# Mutating a nanobody against an acyl carrier protein

The starting design was a 124-residue nanobody modelled against an acyl carrier protein from Thermodesulfobacteriota. Every structure and binding outcome here was computed, and nothing was measured. Numbering runs sequentially along each chain, without an antibody scheme.

Target: MGTLQNIFNNSLDEWVIMENKIKALFADVLQISSDQINDRSTPYTIEAWDSLNHLNLIASFEEEFSIDIDPEEIPLMMVSYLQFKTYILNKLG

Starting nanobody: QVQLQESGGGLEQAGDSLRLSCAASGLTVGKLGMGWFRQAPGKEREFVAYISRFFGRTYYTNSVKGRFTISRDNAKNTVYLQMNSLKPEDTAVYYCARFNPPRIDGEVELELYWGQGTQVTVSS

Predicted structure:
Amino acid sequence: MGTLQNIFNNSLDEWVIMENKIKALFADVLQISSDQINDRSTPYTIEAWDSLNHLNLIASFEEEFSIDIDPEEIPLMMVSYLQFKTYILNKLG
Amino acid sequence: QVQLQESGGGLEQAGDSLRLSCAASGLTVGKLGMGWFRQAPGKEREFVAYISRFFGRTYYTNSVKGRFTISRDNAKNTVYLQMNSLKPEDTAVYYCARFNPPRIDGEVELELYWGQGTQVTVSS
Repeated sequence: MGTLQNIFNNSLDEWVIMENKIKALFADVLQISSDQINDRSTPYTIEAWDSLNHLNLIASFEEEFSIDIDPEEIPLMMVSYLQFKTYILNKLG
Repeated sequence: QVQLQESGGGLEQAGDSLRLSCAASGLTVGKLGMGWFRQAPGKEREFVAYISRFFGRTYYTNSVKGRFTISRDNAKNTVYLQMNSLKPEDTAVYYCARFNPPRIDGEVELELYWGQGTQVTVSS
């Protein structure tokens, strides 16, 4: 395995670690199993993901990761887990 | 689209120092990390240095270890290459690059986006 491939693989491992951290916190706030969450999950498919818990998610992620979530983005983050995760990952960079 | 802009190149004397900058813009902030490559006349583009996005791990090609330092400023979406103890063999066009992030469909492939390049010339 060449130097570039090794660097790429290590960077992918970091990405996976961060995705797992996001999923774990999401699951903890909603008090559900991480196994119930995937990129296509929505408030329709996750009963616990309602408006109140969405605000709890926002507050928890702001505290845990020391980030400020733009208020205009908060409704868009509720569209799907993929949208939620993608916004958080972009903020963590 | 990825937009990477290198700057800071120039003509230096052997033993001098130079700092290169690479600003990333748009949705293209280096999601797996960013690095530097260089291409001397008549040679293939070679890896120089890389810094990972989340953990800040650094990697260097052997010929620059101890002389070059890669760093980043996330607030400015900028990566730097501090080049100390410059040698004539460091003469090259220096390119900023980043790895692609995993695709939305889960497909992962090693691919680099490149900047325009900045010339560094070191005279003896």

The nanobody lay along the target's N-terminal helical stretch. Framework Phe37 and Phe47 met target Leu4, while CDR1 Leu32 and CDR3 Phe99, Pro102, Val108 and Leu110 together covered target Ile7, Phe8, Leu12 and Trp15. CDR2 surrounded target Glu14 and reached the C-terminal residues. Each mutant was compared with the working design, the best one up to that point.

## Arginine 57 to tyrosine, phenylalanine 99 to isoleucine

This mutant was predicted to bind far more weakly. Arg57 had formed a salt bridge with target Glu14, and Phe99 had packed against target Ile7 and Phe8. Tyrosine lacks the charge and isoleucine is shorter, but no reliable pose emerged to show which mattered.

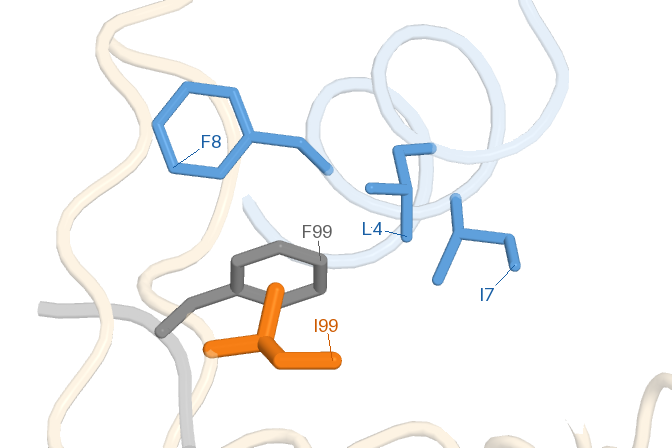
Phenylalanine 99 to isoleucine, overlaid on the earlier pose, with the old side chain gray, the new one orange and target Leu4, Ile7 and Phe8 blue. The close-ups each come from a single predicted structure, whose polar contacts are dashed; the text goes by what most predictions agree on, which may be fewer bonds.

## Phenylalanine 99 to tyrosine, proline 102 to lysine

Computed binding went down. Both mutations added polarity against hydrophobic target surface: a hydroxyl near Ile7 and Phe8, and a charge where proline had met Leu12 and Trp15. Burying either could be costly, though the pose was too uncertain to tell.

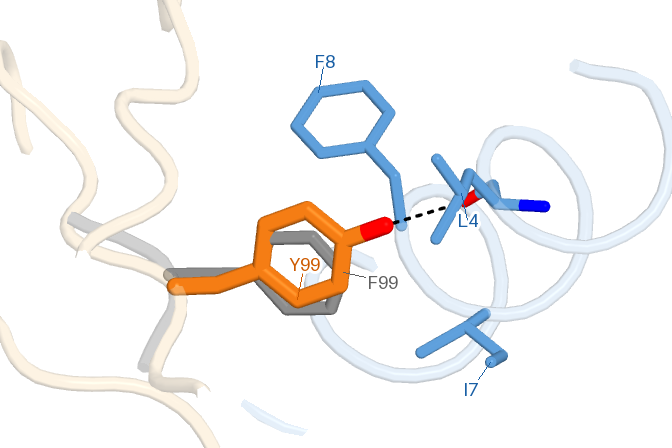
Phenylalanine 99 to tyrosine beside target Leu4, Ile7 and Phe8.

## Tyrosine 50 to leucine, phenylalanine 99 to methionine

The pair was expected to enhance affinity and entered the working design. Leu50 still packed against target Ile7 but gave up tyrosine's hydrogen bond to Ser11. Met99 kept target Phe8 and let go of Ile7. The lost contacts do not explain the gain, though smaller, flexible side chains may have fitted the helix more comfortably.

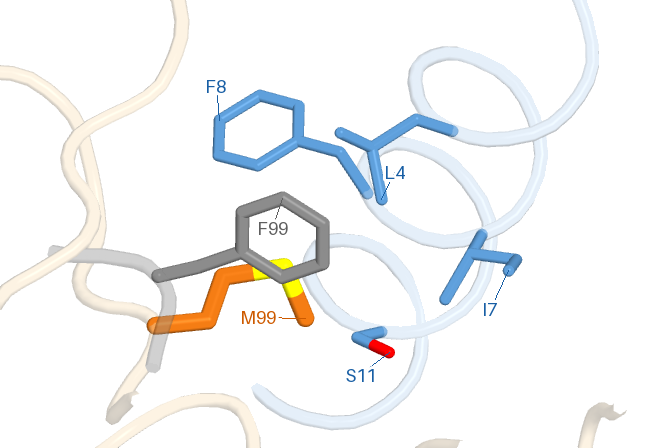
Phenylalanine 99 to methionine with target Leu4, Ile7, Phe8 and Ser11.

## Leucine 32 to isoleucine, leucine 50 to lysine

The result was a much poorer predicted binder, with no dependable pose. Leu32 had nestled among target Phe8, Ser11, Leu12 and Trp15. Isoleucine altered the branching there, while lysine put a charge beside hydrophobic target Ile7, a plausible penalty.

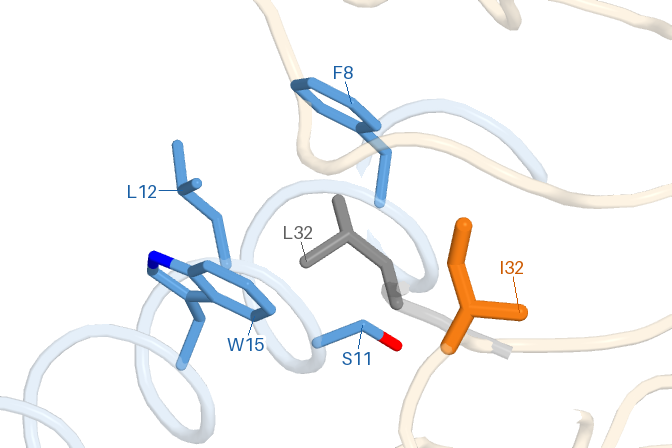
Leucine 32 to isoleucine, overlaid on the earlier pose, among target Phe8, Ser11, Leu12 and Trp15.

## Leucine 32 to tyrosine, tyrosine 59 to glycine

Computed binding fell sharply, and the model could not place the nanobody with confidence. Tyrosine may have been too bulky for leucine's niche, and glycine removed a framework-adjacent ring that had rested on target Ile7.

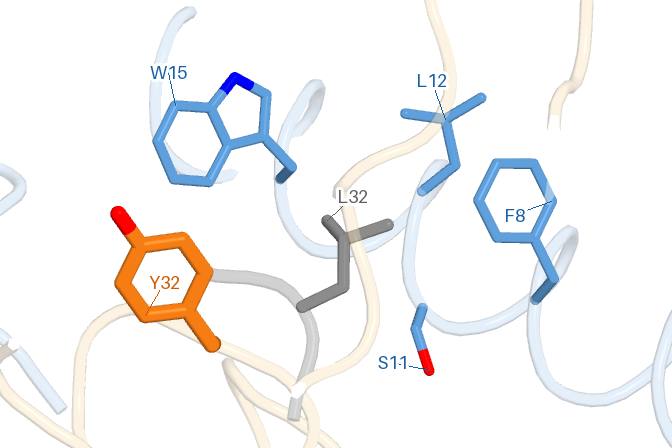
Leucine 32 to tyrosine, overlaid on the earlier pose, near target Phe8, Ser11, Leu12 and Trp15.

## Leucine 32 to valine, phenylalanine 54 to tryptophan

These mutations were expected to reduce affinity greatly, and the pose was unresolved. Phe54 had sat among target Glu14, Trp15, Met18, Leu89, Leu92 and Gly93. Tryptophan may have overfilled that site, or valine may have underfilled its own.

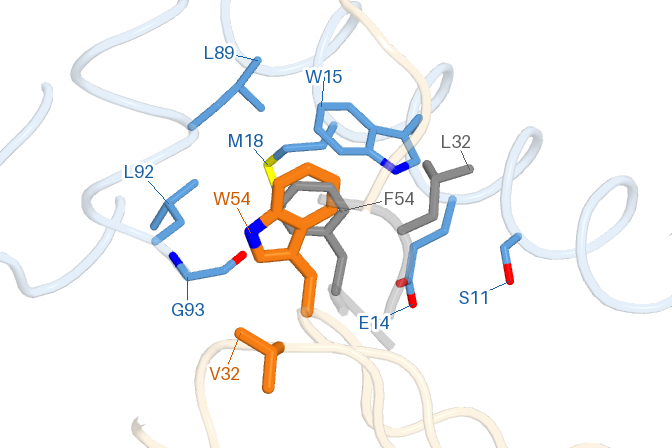
Phenylalanine 54 to tryptophan and leucine 32 to valine around target Ser11, Trp15, Met18 and Leu89.

## Valine 29 to tyrosine, lysine 31 to tyrosine

This mutant was predicted to bind more tightly and became the working design. Tyr29 grazed target Asn90, where valine had made no lasting contact, and Tyr31 only brushed target Trp15, against which lysine had packed. The benefit may have been indirect: the Gly30 backbone gained a hydrogen bond to target Asn90, and Pro101 and Pro102 picked up target Trp15 and Leu12, respectively.

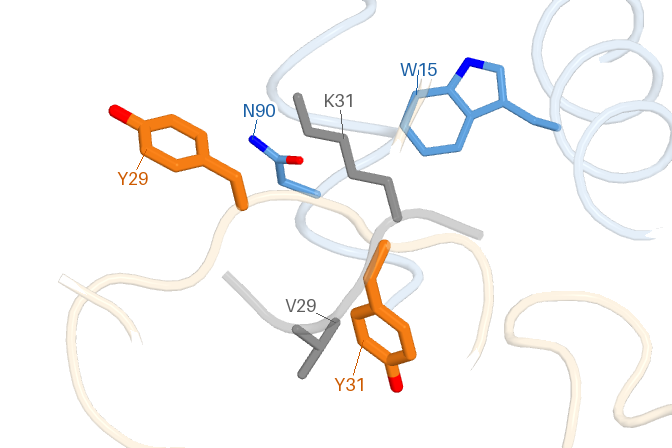
Lysine 31 to tyrosine and valine 29 to tyrosine with target Trp15 and Asn90.

## Tyrosine 59 to lysine, proline 102 to tyrosine

Computed binding dropped steeply. Lys59 merely skimmed target Asn6 and Ile7, losing tyrosine's packing and its hydrogen bond to target Asn10. Tyr102 left target Leu12 and Trp15. Leu32 and Val108 also slipped off target Phe8, suggesting a wider disturbance of the hydrophobic center.

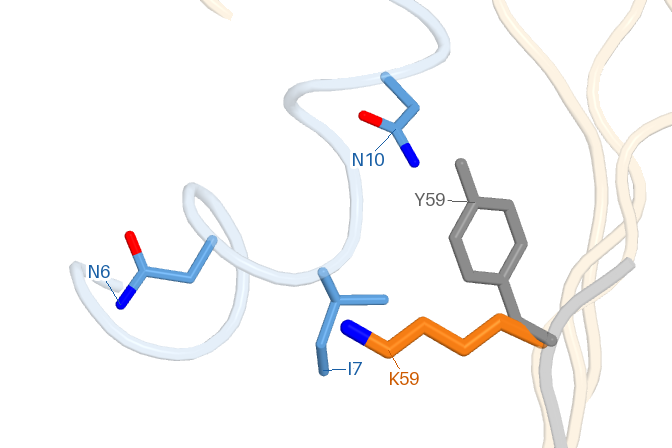
Tyrosine 59 to lysine near target Asn6, Ile7 and Asn10.

## Arginine 53 to threonine, proline 102 to tryptophan

Predicted affinity was about unchanged, so the working design stood. Thr53 rested on target Gly93 in place of arginine's hydrogen bonds to the Leu89 and Asn90 backbone, and Trp102 made no persistent contact. Neither original residue appeared essential, although new packing by Phe54 and Met99 may have compensated.

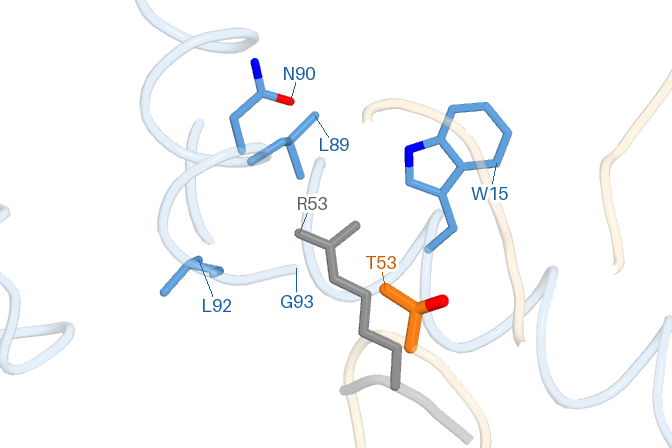
Arginine 53 to threonine beside target Trp15, Leu89, Asn90 and Gly93.

## Phenylalanine 55 to leucine, arginine 57 to tyrosine

This was a poorer predicted binder. Leu55 retained the backbone hydrogen bond to target Glu14 but no longer reached Ile17, and Tyr57 traded the Glu14 salt bridge for a glancing touch. Phe54 also stopped packing on that glutamate, so CDR2's hold probably loosened overall.

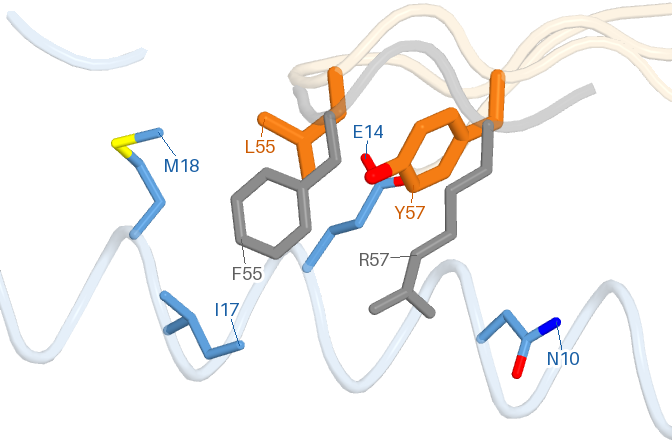
Phenylalanine 55 to leucine and arginine 57 to tyrosine near target Glu14 and Ile17.

## Leucine 32 to glutamine, arginine 53 to leucine

The mutant was predicted to bind much more weakly. Gln32 hydrogen-bonded to the target Leu12 backbone but lost Trp15, while Leu53 exchanged arginine's hydrogen bonds for packing on target Trp15 and Gly93. Since Arg53 had been replaceable before, a polar amide in a greasy niche was the likelier cause.

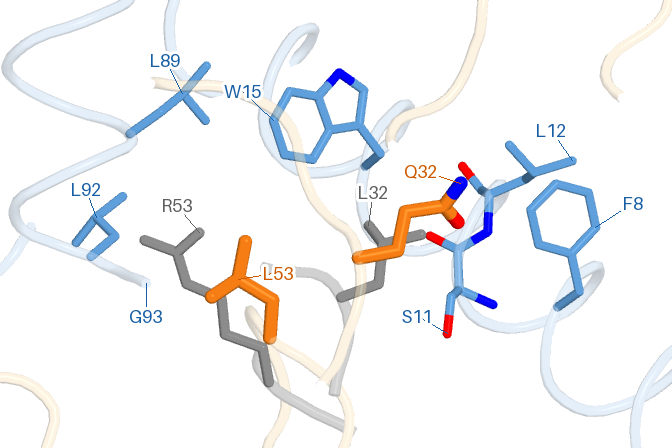
Leucine 32 to glutamine and arginine 53 to leucine with target Phe8, Leu12, Trp15 and Gly93.

## Leucine 32 to isoleucine, tyrosine 59 to glutamate

Together these were expected to reduce affinity. Ile32 preserved leucine's contacts, whereas Glu59 packed on target Thr3 and Ile7 without the hydrogen bond to Asn10. That pointed toward position 59, although a subtler cost from isoleucine could not be excluded.

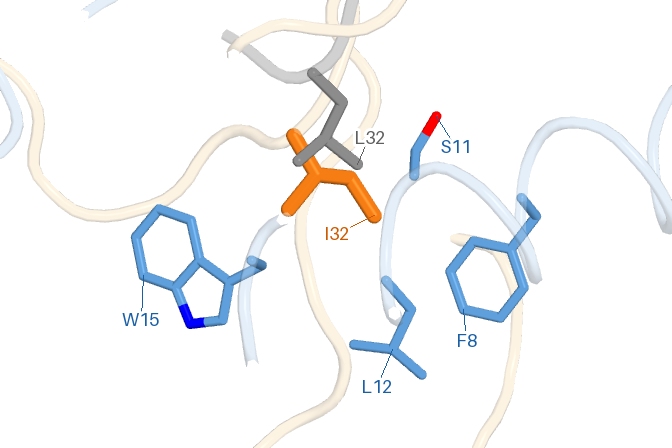
Leucine 32 to isoleucine against target Phe8, Ser11, Leu12 and Trp15.

## Proline 101 to valine, glutamate 109 to aspartate

Computed binding held roughly level, and neither mutation was kept. Val101 packed on target Leu12 instead of Trp15, while Pro102 lost both. Asp109, like glutamate, only grazed target Phe8. A new hydrogen bond from Arg53 to target Asn90 may have offset the losses.

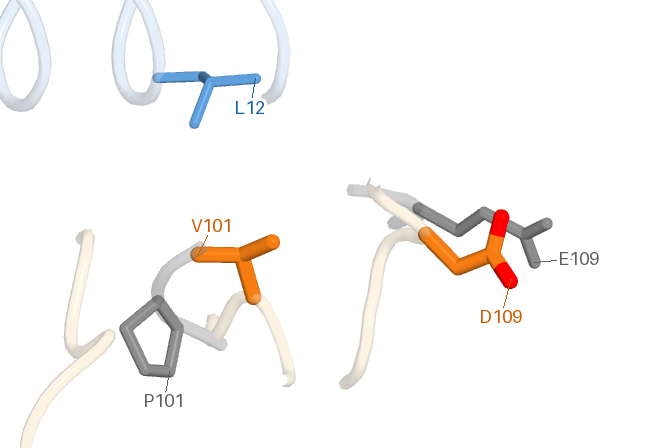
Proline 101 to valine and glutamate 109 to aspartate, with the old binder overlaid on the new pose and target Leu12 shown.

## Serine 52 to glycine, phenylalanine 55 to tyrosine, proline 101 to valine

The triple mutant was predicted to bind more weakly. Glycine removed serine's hydrogen bond to target Glu14, and Tyr55 lost both the backbone bond to Glu14 and the packing on Ile17. Val101 stayed on target Trp15 and had been tolerated earlier, making the CDR2 mutations the stronger suspects.

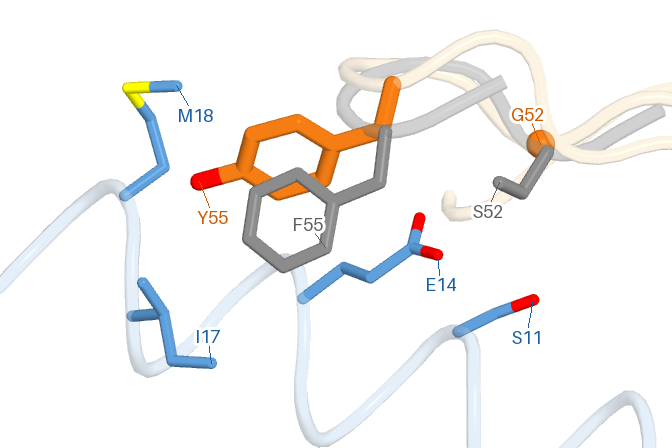
Phenylalanine 55 to tyrosine and serine 52 to glycine near target Ser11, Glu14 and Ile17.

## Tyrosine 31 to glycine, leucine 50 to glutamine, serine 52 to aspartate

This combination was a far poorer predicted binder. Asp52 replaced a hydrogen bond to target Glu14 with a nearby like charge, which probably repelled it. The pose shifted, the Arg57 salt bridge broke, and Gly31 had no hold on target Trp15. Gln50 kept target Ile7 and added hydrogen bonds to Asn10 and Ser11, evidently without making up the difference.

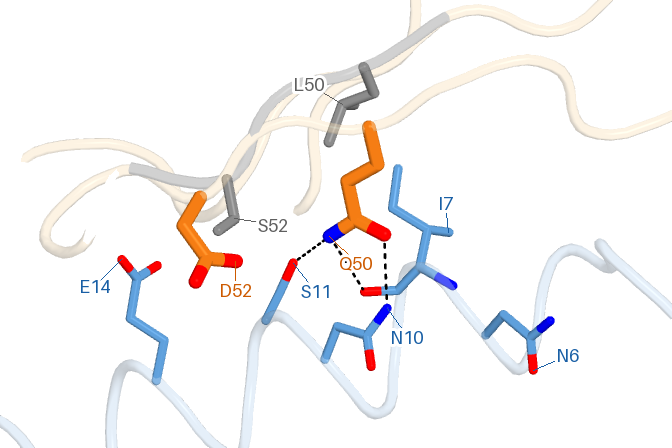
Leucine 50 to glutamine and serine 52 to aspartate with target Ile7, Asn10, Ser11 and Glu14.

## Leucine 50 to histidine, asparagine 100 to glutamate, proline 101 to phenylalanine

Computed binding went up, and all three mutations were carried forward. Phe101 spanned target Phe8, Leu12 and Trp15, where proline had reached only Trp15. His50 stayed on target Ile7, and Glu100, like asparagine, only skimmed Phe8. The broader aromatic packing was the likeliest benefit, though it was not isolated. The gain came despite the loss of the Arg57 salt bridge and the Gly30 hydrogen bond.

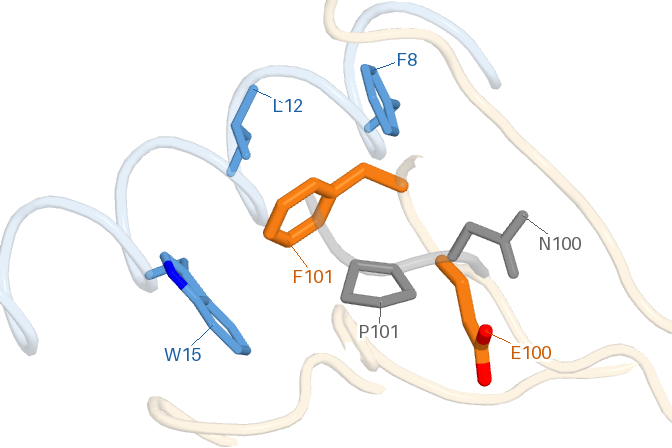
Proline 101 to phenylalanine and asparagine 100 to glutamate, with the old binder overlaid on the new pose, beside target Phe8, Leu12 and Trp15.

## The final design

That mutant was the best overall, differing from the start by Tyr29, Tyr31, His50, Met99, Glu100 and Phe101. It was predicted to bind far more tightly than the starting design, with moderate confidence in the modelled interface.

Final nanobody: QVQLQESGGGLEQAGDSLRLSCAASGLTYGYLGMGWFRQAPGKEREFVAHISRFFGRTYYTNSVKGRFTISRDNAKNTVYLQMNSLKPEDTAVYYCARMEFPRIDGEVELELYWGQGTQVTVSS

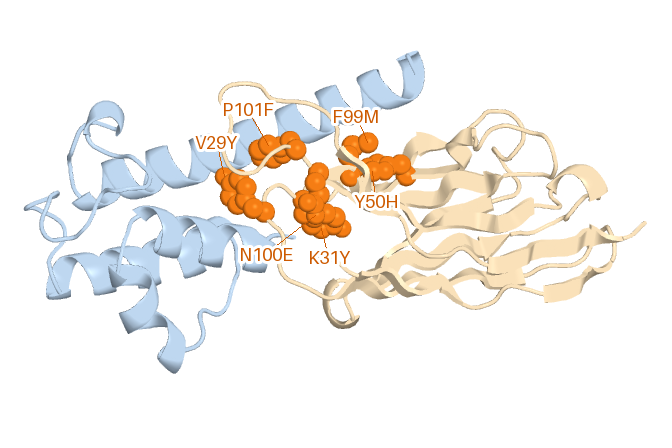
The final complex, with the target pale blue, the binder pale orange and side chains that differ from the start as orange spheres.

## What this target wants

The predictions favored hydrophobic cover for target Leu4, Ile7, Phe8, Leu12 and Trp15. In the nanobody, that meant leucine at 32, flexible methionine at 99 and phenylalanine at 101, supported by Phe37, Phe47, Val108 and Leu110. Leucine or histidine suited position 50 against target Ile7, while Tyr59 supplied both packing and a hydrogen bond to target Asn10.

Around target Glu14, they favored a small hydrogen-bond donor at 52 and phenylalanines at 54 and 55, reaching target Met18 and Ile17, respectively. The Arg57 salt bridge was dispensable, and positions 53 and 102 tolerated some change.

The predictions argued against replacing Leu32 or Tyr59, placing lysine on the hydrophobic face, or bringing an acid close to target Glu14. Because mutations always came in combination, these preferences remain inferences.